Student: Which surface does this minibinder cover on its target, the ribosomal processing cysteine protease Prp from Treponema?

The target sequence is: MTEVTLSCGRNGAVKTCEANGHACSSRKGSDVVCAAVSALLKTAMLVLSHTENVAFDADVSARGKLAFRADMQENLGGPDKIEAESRLRCVADFIRSGVSSVSDEYPGYVLLRENTIG

The starting binder is: QDENEELFRVLSRAAKAFARSAVRALRKARRRGASRRTYRLYKQQARPLYREFRKLIREIGDDDDDDEDEELFDEL

Predicted starting complex, target first:
Amino acid sequence: MTEVTLSCGRNGAVKTCEANGHACSSRKGSDVVCAAVSALLKTAMLVLSHTENVAFDADVSARGKLAFRADMQENLGGPDKIEAESRLRCVADFIRSGVSSVSDEYPGYVLLRENTIG
Amino acid sequence: QDENEELFRVLSRAAKAFARSAVRALRKARRRGASRRTYRLYKQQARPLYREFRKLIREIGDDDDDDEDEELFDEL
Repeated sequence: MTEVTLSCGRNGAVKTCEANGHACSSRKGSDVVCAAVSALLKTAMLVLSHTENVAFDADVSARGKLAFRADMQENLGGPDKIEAESRLRCVADFIRSGVSSVSDEYPGYVLLRENTIG
Repeated sequence: QDENEELFRVLSRAAKAFARSAVRALRKARRRGASRRTYRLYKQQARPLYREFRKLIREIGDDDDDDEDEELFDEL
């Protein structure tokens, strides 16, 4: 089973996301699910890595693990803060809707866990 | 090969799910009186994210029949 943990601030802005697969078992379709979740997270990571005013770190060090962390840069105010918050909320929505879509097609293959930080 | 086709279909459905969710969120915000700036900023963030995901999907499947679902973002 692939587990996705999405942690957001109270404003809905993504803070961290981690996807862990318990090895692709002999279960049919598990490779497709793992690849789909990876594609969703990699897209989010690519966009965040090019997003101004957002500090971004990725962790792809272990087989079956894909994780990132994002935060607004310090002393961000006004229009730049609002824009960064909007991007971070949109990324959270993208991951949530995408993972939910995969889960709907493959019941029991992926678990989405959501947390609020702060 | 068959897995690539299945992956393409799964990701294409996920892309549509995001586009529909974004439109729904924008419509809800409009009904609740969100500022025009807040509404416009979210739309401006959603389109590039959708485009990047579609770019990845095209690399998996060489499908010339992919519609421009981006028009969903032009509603509202």

Tutor: Two binder helices lie across a mostly helical face. Its hydrophobic middle includes target A39, L40, V47, C90 and F94, with the charged D31, R87, D93 and E105 around it. All structures here are computer models, and the effects on binding are predicted from them, not measured.

Student: What do the binder mutations L7Q and E52D do?

Tutor: They are predicted to be harmless, and the starting design remains the current lead, on which each step builds. L7 in helix 1 touches target V32, A35 and A36, whereas glutamine keeps only A35. In helix 2, the shorter D52 loses most of its contact with target T43, L46 and V47.

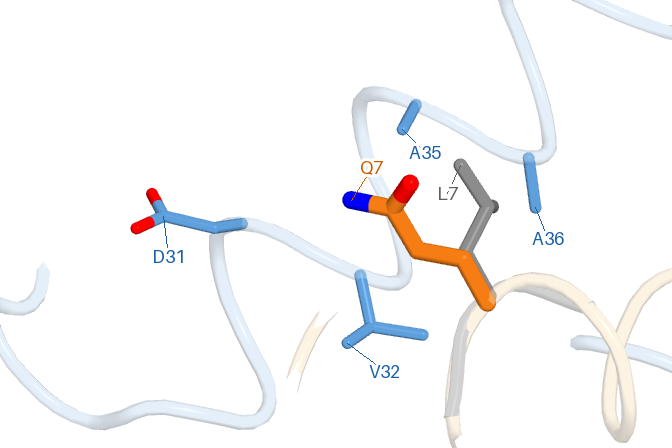
L7Q beside target V32, A35 and A36, with the old side chain gray, the new one orange and target residues blue. These views use one predicted model apiece and draw its polar contacts as dashes; the text follows the consensus of the predictions, so the two can differ.

Student: And E3K with R13H?

Tutor: Predicted binding is about the same. K3 replaces a like-charge approach to target D31 with a salt bridge, while H13 gives up the bridge to target E105. The effects may cancel, or both may be small.

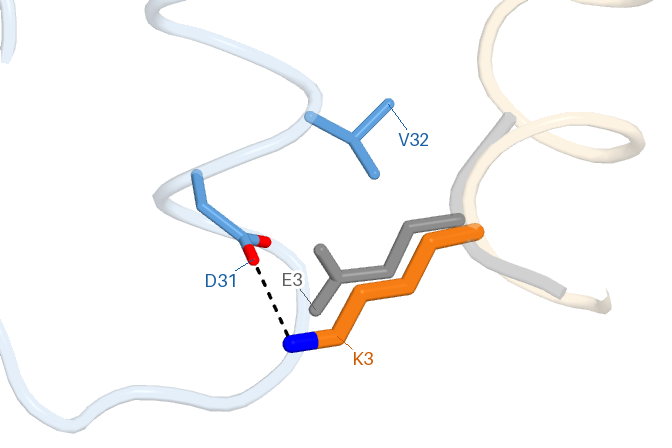
E3K near target D31 and V32.

Student: What about A14P and E52Y?

Tutor: This step is predicted to impair binding severely. P14 presses against target G98 and S101, but proline lacks the backbone hydrogen a helix needs and may distort helix 1. Y52 keeps target T43 and L46 but loses V47, so it could contribute too.

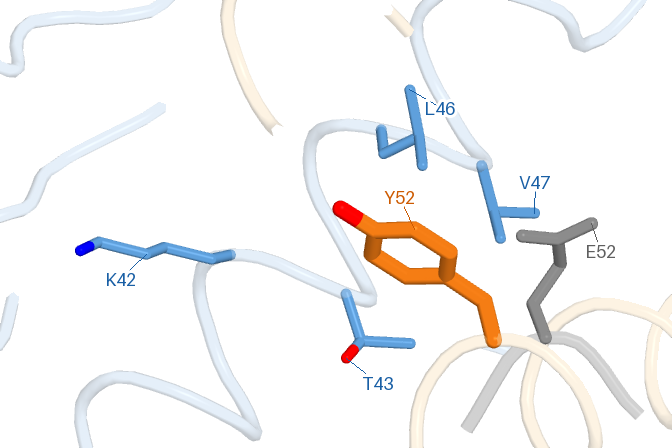
E52Y with target T43, L46 and V47.

Student: How do F18R and Q45L fare?

Tutor: They are predicted to be very harmful, and the binder cannot be placed reliably. In the current lead, F18 rests against target C90, D93 and F94, and Q45 hydrogen-bonds to target R87. Putting a charge into the largely hydrophobic site of F18 is a plausible cause.

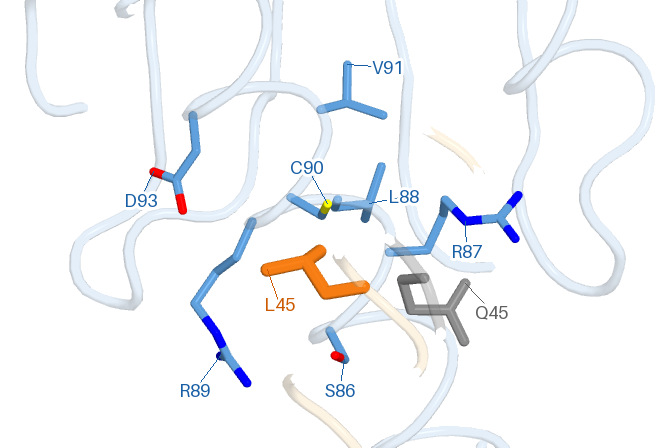
Q45L overlaid on the earlier design's pose, near target S86, R87 and C90.

Student: What happens with V10K and R37D?

Tutor: Modelled binding is far worse, with no trustworthy arrangement of the complex. V10 normally touches target Y106, while R37 only grazes target P79 and I82. Lysine may suit the valine's site poorly, but there are no dependable new contacts to judge from.

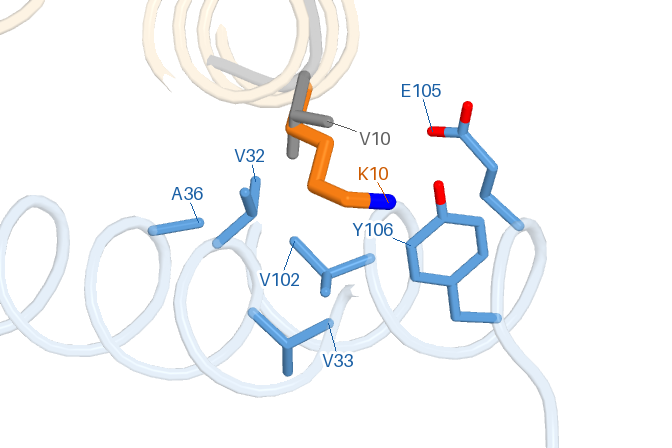
V10K among target V32, V102, E105 and Y106.

Student: And V10Y with F18Y?

Tutor: The pair is predicted to impair binding greatly. Y10 spreads over target A36, S101, V102, E105 and Y106 and hydrogen-bonds to the target backbone, while Y18 keeps target F94 but loses C90 and D93. The added bulk may shift helix 1, so more contact need not mean a better fit.

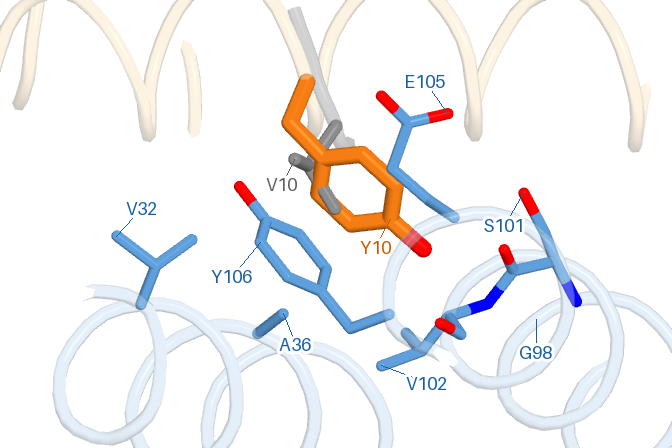
V10Y with target A36, S101, V102, E105 and Y106.

Student: What of V10R and L49H?

Tutor: They are predicted to be very harmful, leaving the binder's placement uncertain. L49 normally nestles among target V47, C90, V91 and F94, where polar histidine probably fits badly, though the charge at position 10 could also be responsible.

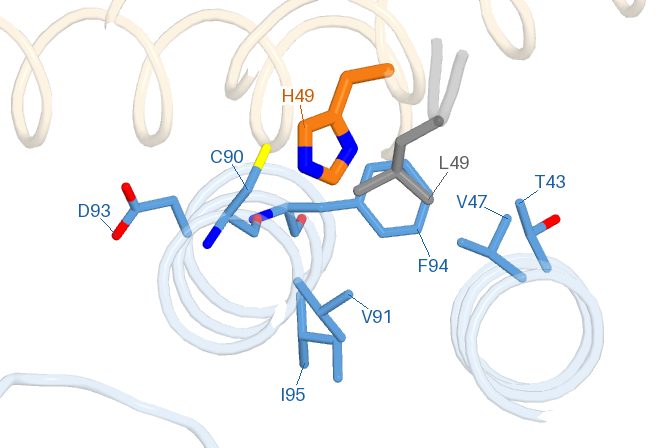
L49H overlaid on the earlier design's pose, among target V47, C90, V91 and F94.

Student: How about A17D and L41S?

Tutor: This step is predicted to improve binding and becomes the current lead. A17 hardly reaches target S101, whereas aspartate hydrogen-bonds to it. S41 exchanges leucine's contact with target I82 and S86 for a hydrogen bond to S86. Polar partners seem to suit these target serines, though neither mutation can be credited alone.

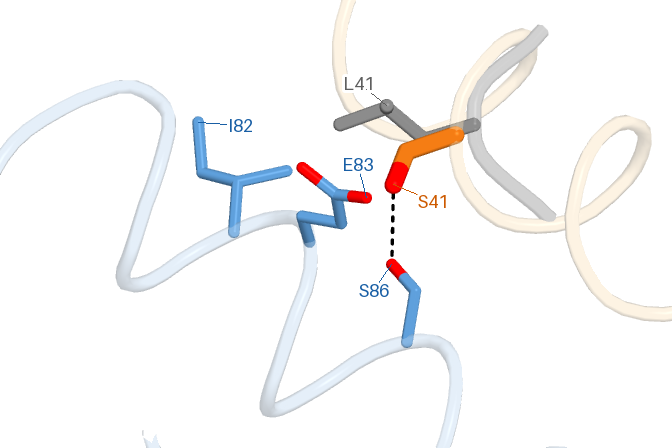
L41S beside target I82, E83 and S86.

Student: What do Y42F and A46G do?

Tutor: A large loss of binding is predicted. Y42 touches target R89 and C90 and hydrogen-bonds to D93, while phenylalanine, lacking the hydroxyl, holds no lasting contact. Position 46 skims target C90 either way, but glycine may loosen helix 2.

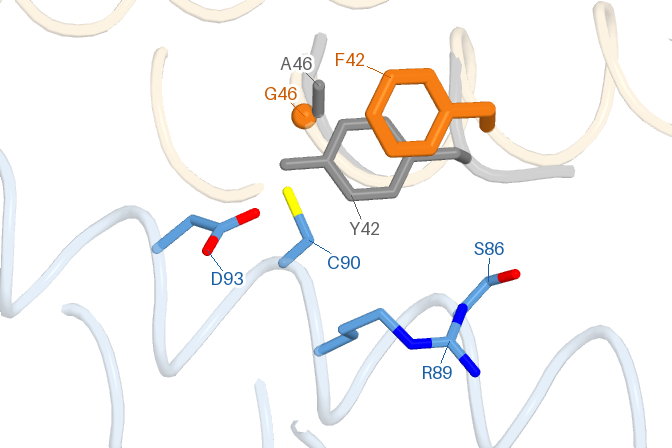
Y42F and A46G near target R89, C90 and D93.

Student: And V10K with Q45P?

Tutor: Together they are predicted to impair binding sharply. K10 gains a salt bridge to target E105, but P45 loses the hydrogen bond to target R87, and binder S41 loses its bond to target S86. Proline may well disrupt helix 2.

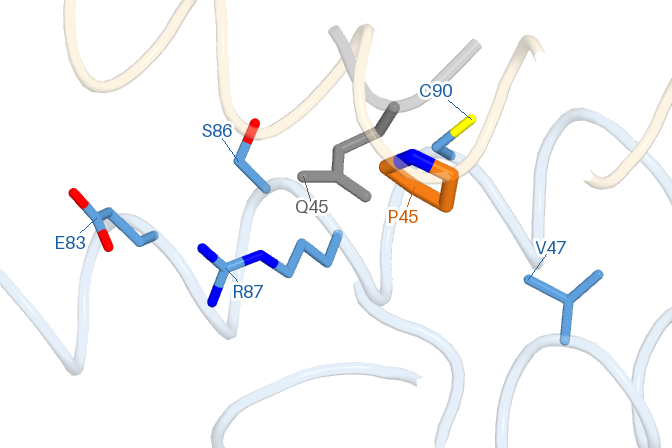
Q45P with target S86, R87 and C90.

Student: What comes of R13H and T38M?

Tutor: They are predicted to be harmless, but are not carried forward. H13 hydrogen-bonds to target E105, which arginine only brushes in the current lead. M38, like threonine, stays at the fringe of target I82 and S86.

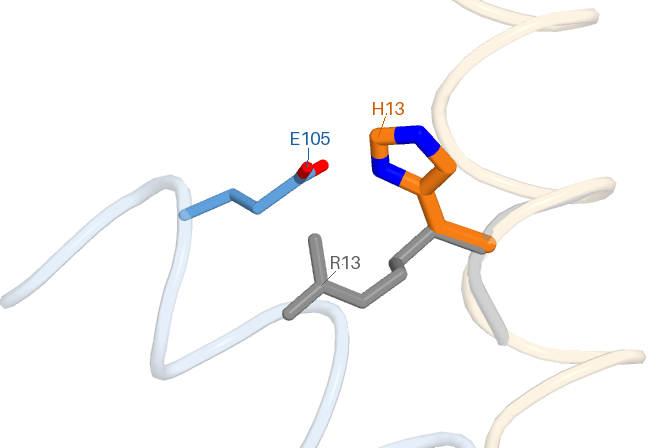
R13H next to target E105.

Student: What about Y42H and F53S?

Tutor: That combination is predicted to be very harmful. H42 loses the hydrogen bond to target D93. F53 covers target A39, L40, T43 and F94, whereas serine reaches only F94, probably leaving that hydrophobic patch underfilled.

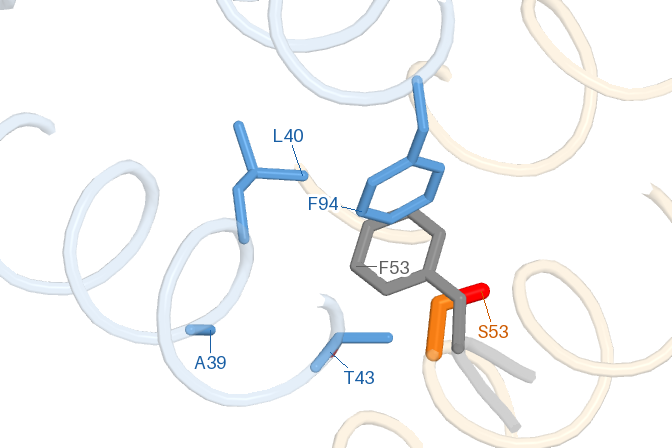
F53S against target A39, L40, T43 and F94.

Student: And Q45D with F53P?

Tutor: Predicted binding falls steeply. D45 forms a salt bridge with target R87, but P53 makes no stable contact with the target. Losing the aromatic ring and straining the helix probably outweigh the new charge pair.

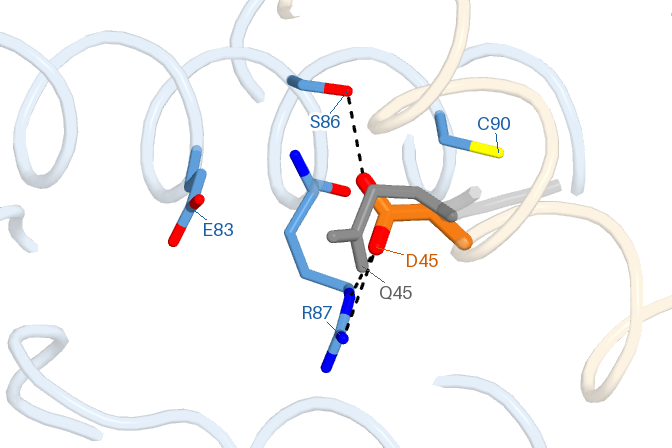
Q45D near target S86, R87 and C90.

Student: How do E3F and Q45S turn out?

Tutor: They are predicted to be helpful, and both join the current lead. F3 lies against target D31 and V32 without glutamate's like charge. The smaller S45 still hydrogen-bonds to target R87, now including its backbone, and keeps touching C90. Either change could explain the gain.

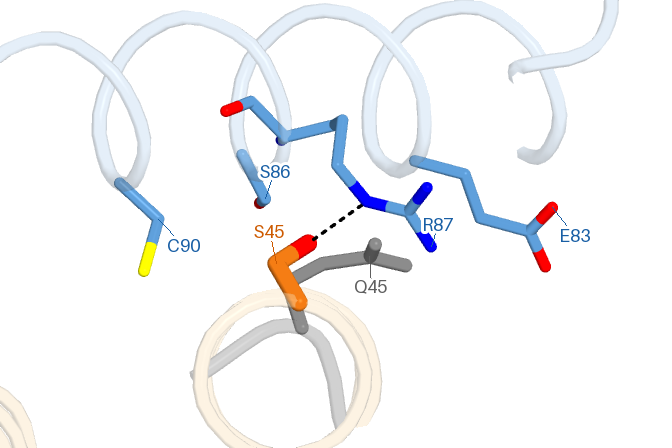
Q45S beside target S86, R87 and C90.

Student: What happens with P48E and E52N?

Tutor: This pair is predicted to improve binding, so the current lead takes both. P48 scarcely meets the target, whereas E48 touches target V47 and forms a salt bridge with R87. Removing proline may also steady helix 2. N52 keeps target L46 but lets go of V47.

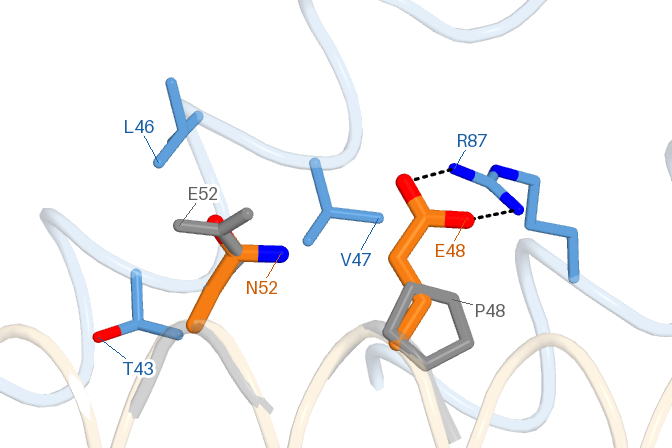
P48E and E52N with target L46, V47 and R87.

Student: And E6N with R13H?

Tutor: Little change in binding is expected, and the current lead stands. N6 keeps target V32 but loses the hydrogen bond to Y106, and H13 swaps a salt bridge with target E105 for a hydrogen bond. New contacts from binder V10 to target V102 and E105 may compensate.

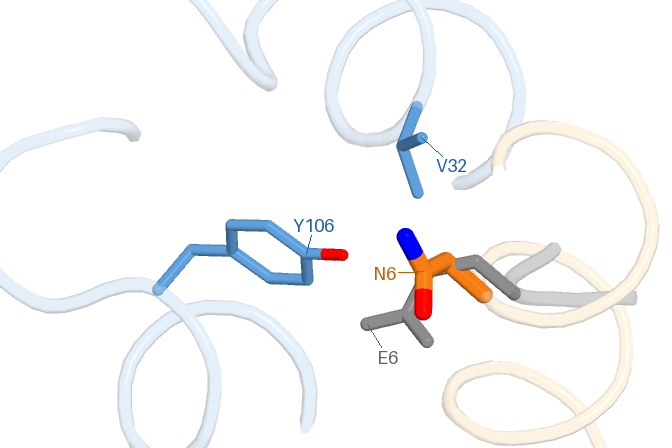
E6N near target V32 and Y106.

Student: What do T38H and S45Y do?

Tutor: They are predicted to be neutral and are not kept. H38 gains a hydrogen bond to target S86, and Y45 extends to target V47, T51 and V91, bonding to T51. Binder E48 loses its salt bridge with target R87, perhaps offsetting those gains.

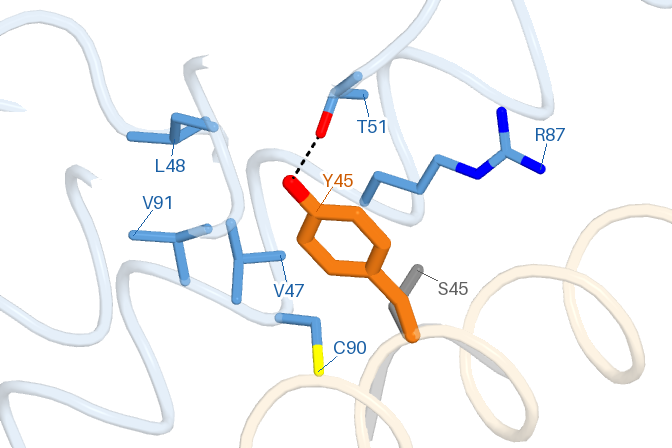
S45Y among target V47, T51, R87, C90 and V91.

Student: How about S45N and E48M?

Tutor: These are predicted to be harmless, leaving the current lead unchanged. N45 hydrogen-bonds to target E83 and R87. M48 stays against target V47 and R87 but cannot form the salt bridge, so the trade appears even.

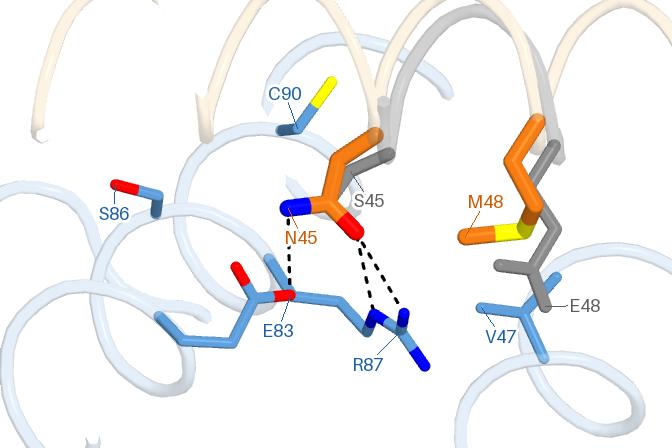
S45N and E48M with target V47, E83 and R87.

Student: Which design is best overall?

Tutor: The one carrying E3F, A17D, L41S, Q45S, P48E and E52N, which is predicted to bind far better than the start.

Its sequence is: QDFNEELFRVLSRAAKDFARSAVRALRKARRRGASRRTYRSYKQSARELYRNFRKLIREIGDDDDDDEDEELFDEL

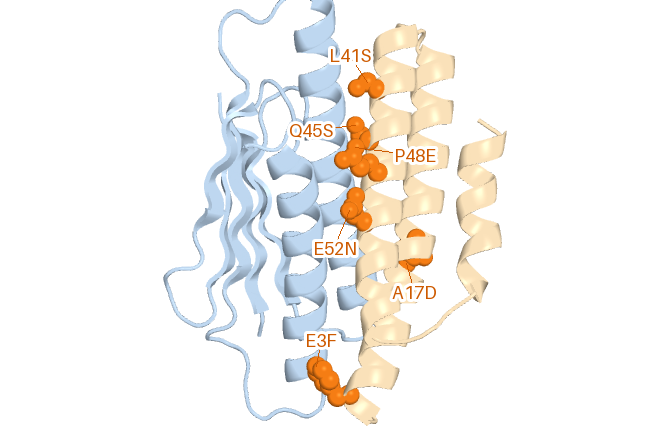
The final complex, with the target pale blue, the binder pale orange and side chains that differ from the start as orange spheres.

Student: So what does this target want from a binder?

Tutor: The predictions favor a hydrophobic center, with binder F18, L49 and F53 around target F94, and Y42 bonding to target D93. Mutations come in pairs here, so each position's role is an inference.

Around that center, they favor polar binder residues: D17 by target S101, S41 by target E83, and S45 and E48 by target R87. The favored design also has uncharged F3 beside target D31 and V32. Binder positions 6, 7, 13 and 38 appear tolerant, and position 45 also accepts asparagine or tyrosine.

They disfavor new prolines or glycine within the helices, charged or bulky replacements for binder V10, removal of the Y42 hydroxyl, and more polar residues at binder positions 18, 49 and 53. An added salt bridge does not appear to make up for a disturbed helix or an underfilled hydrophobic patch.